The target is a cadherin-like domain-containing protein from the Vibrio harveyi group, and the sequence used may represent a single domain of it. The starting binder, a nanobody, sits on a site formed by strands and an adjoining loop. All structures and effects on binding described here come from computation, and none has been measured.

Target sequence: SLIVNRVNDAPTVENAIAGQVLSEDFDAYTIDLNEVFKDSDSSLEFSVSGNSSIQISIVNGVATITPTADWNGKEIITFTAKDPSGESVSQTVDFTVAPVVDIEADSSNVVE

Starting nanobody: EVQLVESGGGLVQAGGSLRLSCVASGITLRNRNVAWYRQPPGNERDWVATIIRDLTLYADSVKGRFTVSRDNAKNTLYLQMNSLEPEDTATYYCWDQKSQIWGQGTLVTVSS

Here is the predicted structure of the unmutated complex.
């Protein structure tokens, strides 16, 4: 008989993560990477890179996005899904954390 | 059950205006981080505008032309779009940061 090595399709991005725009000290929230990446053959391992001030932990494919207190800025963050054979796909996501009152305080309705 | 339902899209000539609405149910929009994103045909979903409490933020490409607002009595998020350009052609989505729920989208087509 013929043993055919399974052609393992690389994981794909099914529901791309839109760029995230958040205010300083945003409430922590989650992104379900199991909905973002798909591989019909197998379960996926996930990883994240590029974050330093935006704290990201991944548990069972669910990324929890947590602010660093009083930090604003931009980070380009890459999420990667890998199948058991080592094939992978990545999505790079722009995260912007805007100051709550910094720039708008200079031009806002606040009396100085 | 949380739902966001967008409306107000359509075909408009360049230079024209449209107002989009996003009616929320299952959540109260007051004081939440809620936003408009858009997905041009064949492209990734891009951030357009955010309202957090009384703070409004805009992508550079729409600043001065688009205005986001919220009517808490109607539990509705609005996007007023003026001076529309063909590059504004996209499906526009309402998004609630805390729940991570998206609306189904409303198509805006800007003809030259």
């Amino acid at each position: 008989s013929l043993i055919v090595n399974r052609v393992n399709d690389a994981p794909t991005v099914e529901n791309a993560i839109a760029g995230q725009v958040l205010s300083e000290d945003f409430d922590a929230y989650t992104i379900d990477l199991n909905e973002v990446f798909k591989d019909s053959d197998s379960s996926l391992e996930f990883s994240v890179s590029g974050n330093s001030s935006i704290q990201i932990s991944i548990v069972n494919g669910v990324a929890t996005i947590t602010p660093t207190a009083d930090w604003n800025g931009k980070e380009i963050i890459t999420f990667t899904a890998k199948d058991p054979s080592g094939e992978s796909v990545s999505q790079t996501v722009d995260f912007t954390v805007a100051p709550v009152v910094d720039i708008e305080a200079d031009s806002s309705n606040v009396v100085e | 059950e949380v739902q966001l339902v967008e409306s107000g899209g359509g075909l408009v000539q360049a230079g024209g205006s449209l107002r989009l609405s996003c009616v929320a149910s299952g959540i109260t929009l007051r004081n939440r981080n809620v936003a408009w994103y858009r997905q041009p045909p064949g492209n990734e979903r891009d951030w357009v505008a955010t309202i957090i409490r009384d703070l409004t933020l805009y992508a550079d490409s729409v600043k001065g032309r688009f205005t986001v607002s919220r009517d808490n009595a109607k539990n509705t998020l609005y996007l007023q779009m003026n001076s529309l350009e063909p590059e504004d052609t996209a499906t526009y989505y309402c998004w609630d940061q805390k729940s991570q729920i998206w609306g189904q989208g409303t198509l805006v087509t800007v003809s030259s």

Numbering is sequential along each chain, not by an antibody scheme. In the binder's framework, Y37, R45 and W102 gather around target A18, Y37 hydrogen-bonds to the backbone of target G19, and W47 rests on target V21. CDR2 meets target S23 and A98, while CDR3 covers target L22 and Y29. Each design mutates the template, the best binder so far, which is initially the starting nanobody.

The first design changes L to E at position 57 in CDR2, where the leucine rests against target A98. Predicted affinity falls sharply. No reliable binding pose emerges, possibly because a charged carboxylate cannot replace the leucine's nonpolar contact.

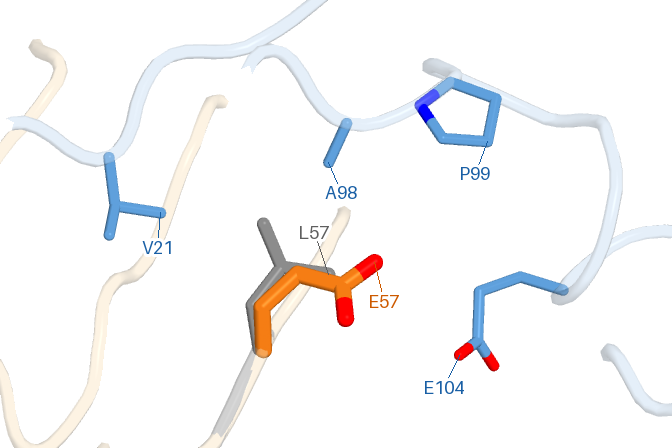
L to E at position 57, overlaid on the template's pose, with the old side chain gray, the new one orange and target V21, A98, P99 and E104 blue. Throughout, dashed lines are the polar contacts of just the one model drawn; the text goes by what most predictions agree on, which may be fewer bonds.

Its neighbor T56 has no consistent contact with the target. With T to N at position 56, the design scores below the template. Its placement is uncertain, and the contacts do not explain the loss.

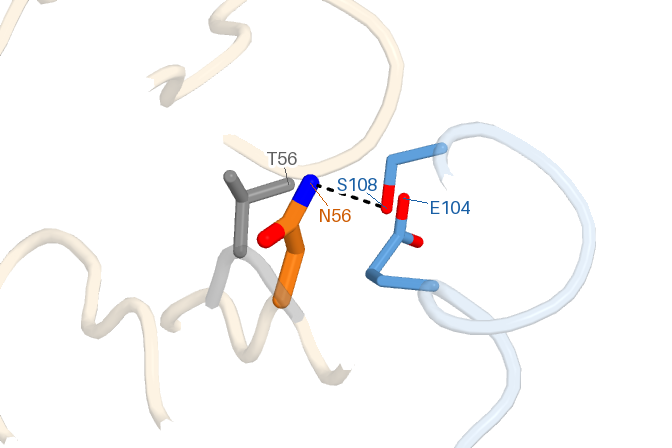
T to N at position 56, with target E104 and S108.

In CDR3, Q to P at position 97 replaces a glutamine that lies against target L22 and Y29. The modelled interaction gets much weaker, and the binder cannot be placed with confidence. Proline lacks glutamine's reach and may also distort the loop.

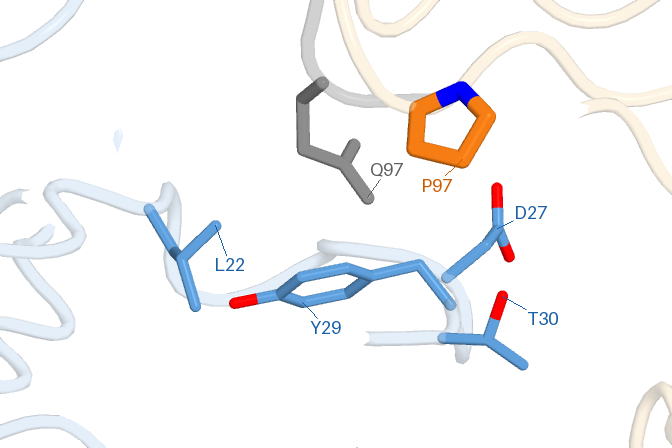
Q to P at position 97, with target L22, D27, Y29 and T30.

The mutation L to I at position 55 alters a CDR2 residue that only grazes target P99 and V100. Predicted affinity is essentially unchanged, and the template is retained. In a shifted pose, the isoleucine contacts target V100 and I103, and binder R53 forms a salt bridge with target D27. Binder Q100 leaves target Y29, however, so the gains and the loss may cancel.

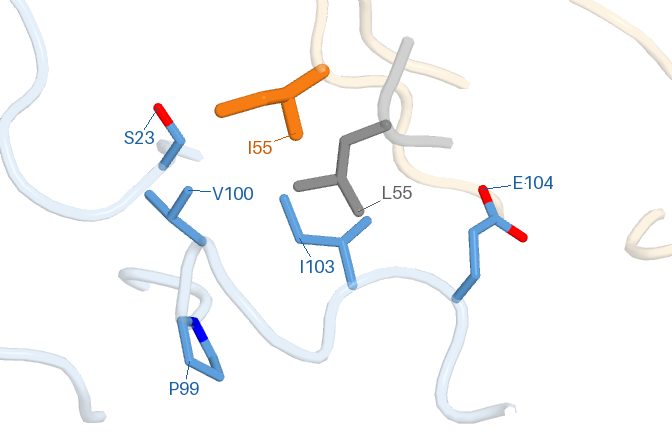
L to I at position 55, with target S23, P99, V100, I103 and E104.

Also in CDR2, I to Y at position 52 replaces the side chain that sits against target S23. This design scores far below the template and has no well-defined pose. The aromatic ring may be too large for a space that suits isoleucine.

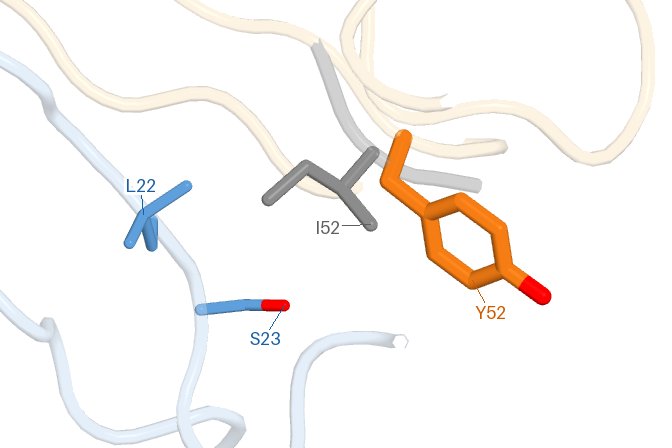
I to Y at position 52, overlaid on the template's pose beside target L22 and S23.

A more conservative change at the same contact with target S23, I to L at position 52, is expected to reduce affinity. The pose is again uncertain. Because the two residues are isomers, the result suggests that side-chain shape matters here.

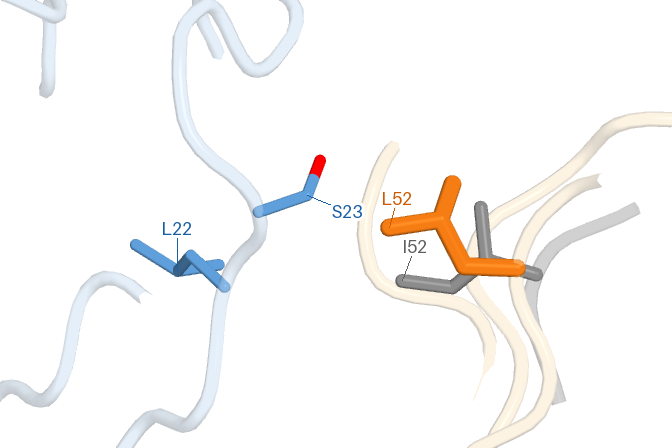
I to L at position 52, with target L22 and S23.

The mutation Q to N at position 97 keeps the amide but shortens the side chain that meets target L22 and Y29. Predicted affinity falls. No dependable pose is available, though a loss of reach would fit both this result and that for proline.

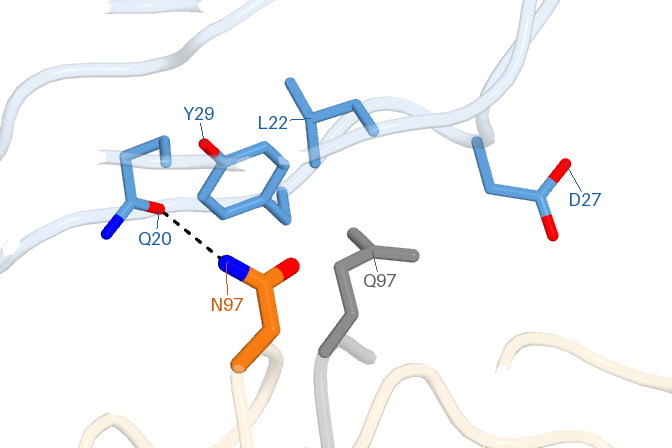
Q to N at position 97, with target Q20, L22, D27 and Y29.

In CDR1, N to F at position 33 replaces a small polar residue in light contact with target V21, L22 and S23. The modelled interaction gets weaker. The binder finds no clear placement, perhaps because the ring crowds this target strand.

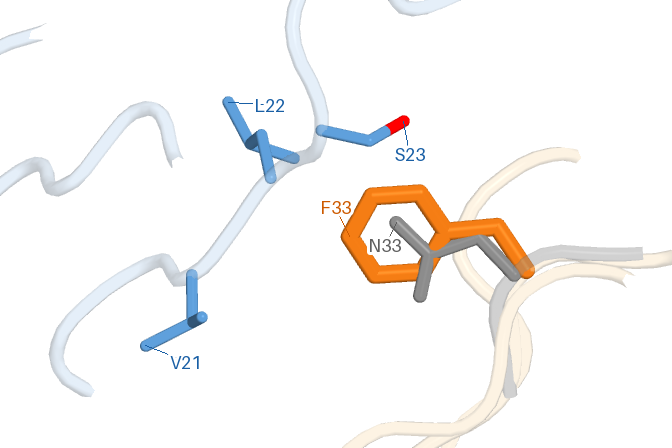
N to F at position 33, overlaid on the template's pose beside target V21, L22 and S23.

With I to W at position 52, the largest side chain takes the place of the isoleucine against target S23. Predicted affinity falls steeply, and the pose is unresolved. Both aromatic replacements fare worse than leucine, which is consistent with limited room.

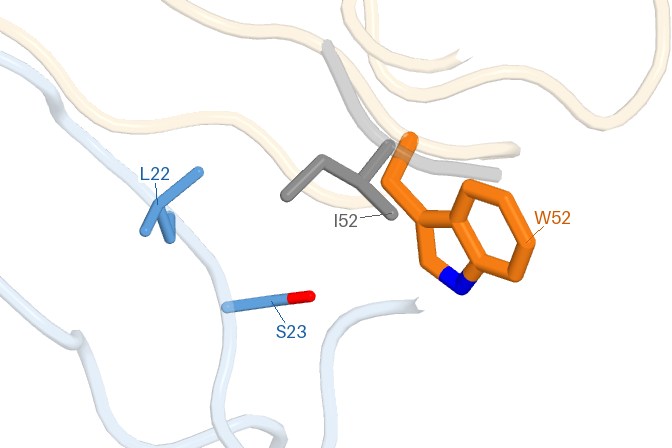
I to W at position 52, overlaid on the template's pose beside target L22 and S23.

In CDR3, W to F at position 95 changes a residue that only brushes target Q20 and L22. The design scores far above the template and replaces it. The pose shifts, yet the phenylalanine makes only marginal contact with target Q20, so direct contacts do not explain the gain. A smaller nonpolar ring may let the surrounding residues settle better against the target.

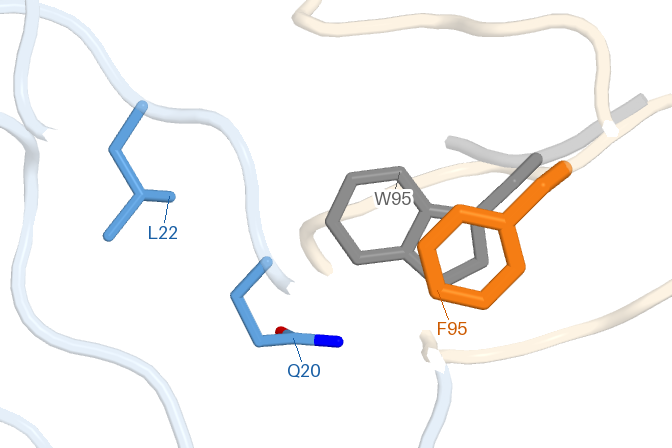
W to F at position 95, with target Q20 and L22.

On the template carrying F95, Y to D at position 58 replaces a CDR2 residue with no lasting target contact. Predicted affinity rises, and this design becomes the template. The aspartate has no steady partner on the target either, but the pose shifts: binder R30 gains a salt bridge with target E112, and binder I51 and T56 come against target N109. The benefit therefore appears indirect, arising from contacts with the target's C-terminal segment.

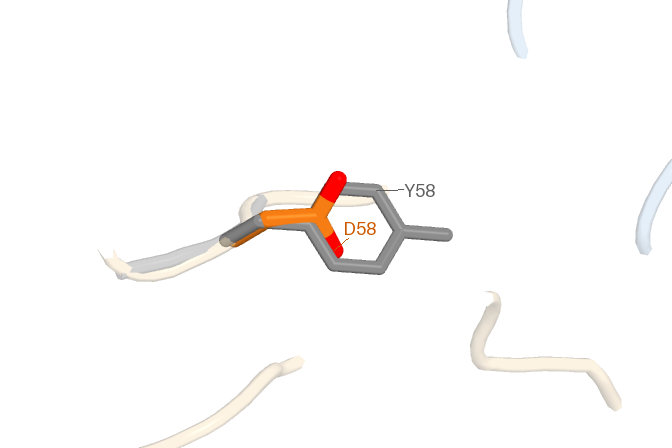
Y to D at position 58, with the previous binder overlaid on the new pose and no target residue near enough to draw.

In this template, binder Q100 in CDR3 hydrogen-bonds to target Q20 and leans on target I31. The mutation Q to I at position 100 is expected to reduce affinity greatly. No trustworthy pose results, and a likely cause is that isoleucine's side chain cannot supply the hydrogen bond.

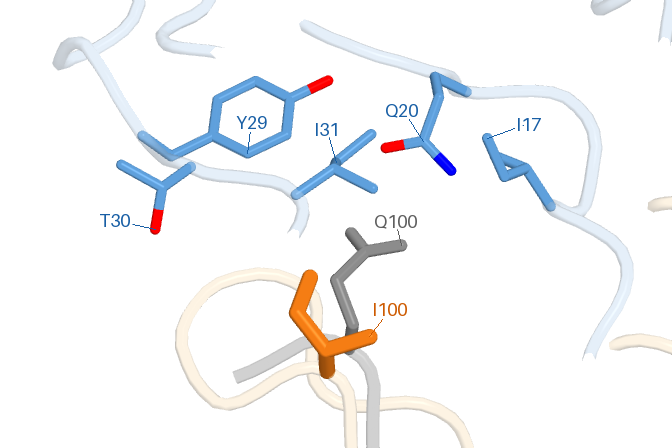
Q to I at position 100, overlaid on the template's pose beside target I17, Q20, Y29, T30 and I31.

The mutation F to H at position 95 substitutes a polar ring for the one that skims target Q20. The modelled interaction becomes much weaker. Histidine holds no steady target contact, and binder Q100 loses its hydrogen bond to target Q20 while gaining contact with target Y29. Together with the tryptophan result, this suggests that both ring size and nonpolar character help to position CDR3.

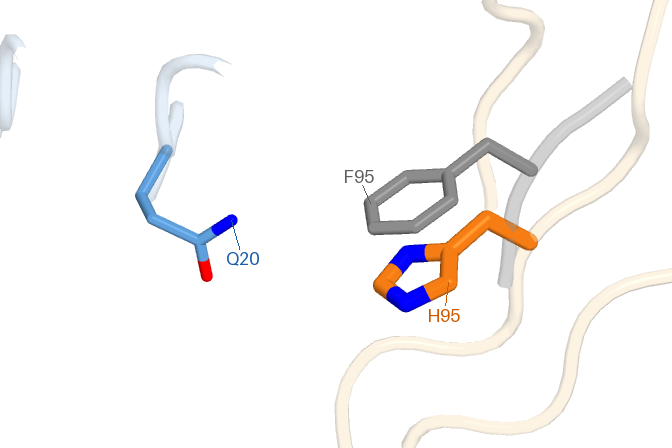
F to H at position 95, with target Q20.

Binder I52 still lies against target S23, and I to S at position 52 makes it small and polar. The design scores far below the template, with no settled pose. Since smaller, larger and differently branched residues all lose ground, the position seems to need isoleucine's particular shape.

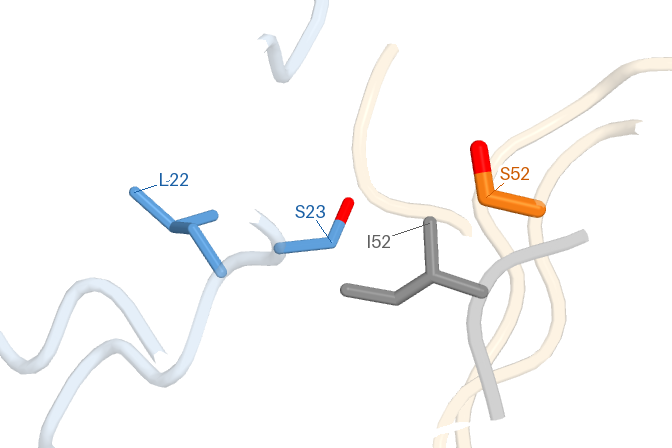
I to S at position 52, with target L22 and S23.

Next to it, R to K at position 53 preserves the positive charge of a residue in faint contact with target V110. Predicted affinity holds about level, and the template keeps its arginine. Lysine touches target V110 just as lightly, which probably explains why the exchange matters little.

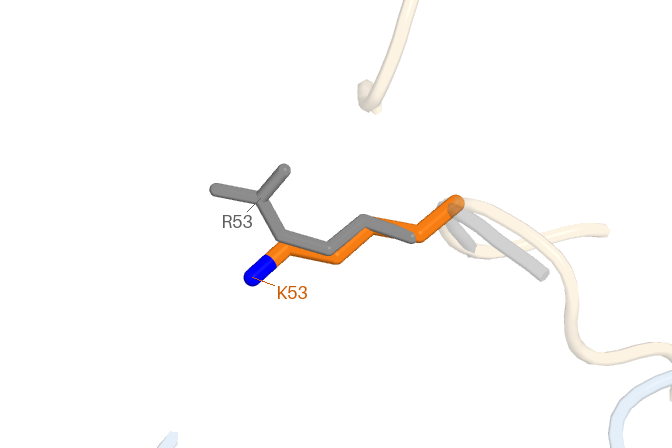
R to K at position 53, with no target residue near enough to draw.

The mutation L to E at position 55 replaces a leucine that now rests on target I103. Predicted affinity falls substantially. The glutamate contacts target I103 and D102, bringing two negative charges close together. The pose shifts, and target N109 loses its contacts with binder I51 and S69 and its backbone hydrogen bond with binder V68. Repulsion from target D102 plausibly drives this disruption.

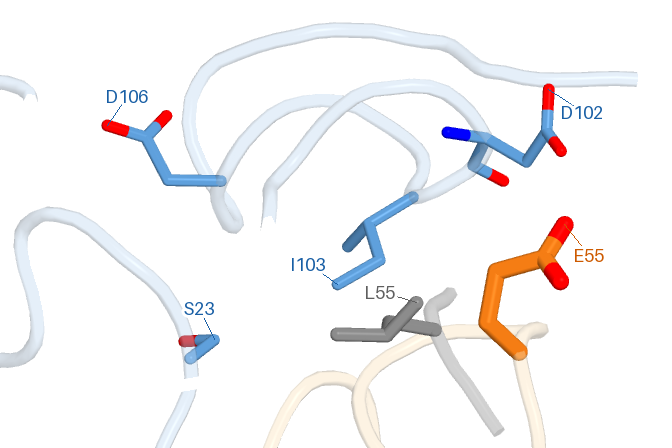
L to E at position 55, with target S23, D102, I103 and D106.

With L to Y at position 55, an aromatic residue takes over from the same leucine on target I103. The modelled interaction weakens. Tyrosine keeps that contact in a shifted pose, where binder R53 gains a salt bridge with target D25 and binder Q100 meets target Y29. However, binder R30 loses its salt bridge with target E112, and binder I51 and T56 part from target N109. The added bulk seems to cost more at the C-terminal segment than is recovered elsewhere.

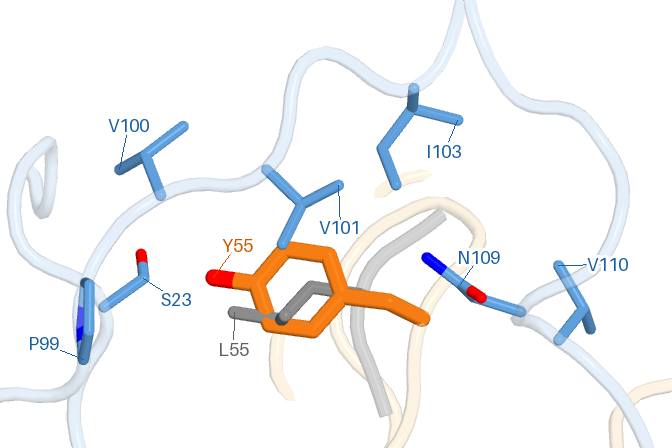
L to Y at position 55, with target residues including V100, I103, N109 and V110.

The mutation L to G at position 57 removes the side chain that lies on target A98. This design scores far below the template. It adopts a different pose, in which glycine only grazes target V21. As with glutamate, the result suggests that leucine's nonpolar contact helps to hold CDR2 in place.

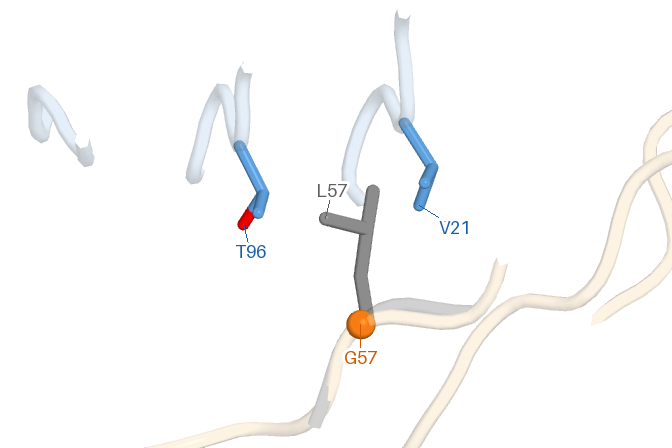
L to G at position 57, with the previous binder overlaid on the new pose beside target V21 and T96.

The best design overall carries W to F at position 95 and Y to D at position 58. It scores far above the starting nanobody, and its interface is predicted with confidence.

Final nanobody: EVQLVESGGGLVQAGGSLRLSCVASGITLRNRNVAWYRQPPGNERDWVATIIRDLTLDADSVKGRFTVSRDNAKNTLYLQMNSLEPEDTATYYCFDQKSQIWGQGTLVTVSS

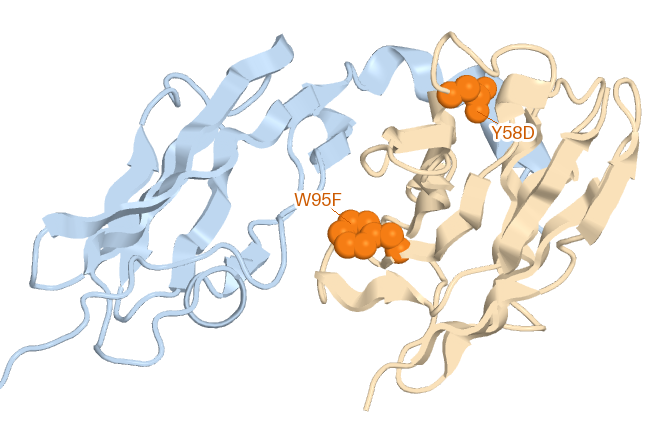
The final complex, with the target pale blue, the binder pale orange and the side chains that differ from the start shown as orange spheres.

The predictions favor a binder that engages both the target's strands and its C-terminal segment. On the strands and adjoining loop, the aromatic binder residues Y37, W47 and W102 cover target A18 and V21, while binder Y37 and N33 hydrogen-bond to the backbone of target G19 and V21, respectively. Glutamine is favored at binder positions 97 and 100. Both hydrogen-bond to target Q20, with the former also engaging target L22 and Y29 and the latter target I31. In CDR2, the preference is for aliphatic side chains: binder I52 on target S23, L57 on target A98 and L55 on target I103.

At the C-terminal segment, binder R30 pairs with target E112, and binder I51 and T56 contact target N109. The binder's framework from V68 to N72 runs alongside target N109 to E112, forming several backbone hydrogen bonds. Phenylalanine at binder position 95 and aspartate at 58 are favored despite making little or no target contact, apparently through their influence on the pose.

The predictions disfavor negative charge at binder positions 55 and 57, aromatic bulk at 33, 52 and 55, and trimming the side chains at 52 and 57. They also argue against leucine at 52, asparagine at 56, tryptophan or histidine at 95, and giving up the reach or hydrogen bonding of the glutamines at 97 and 100.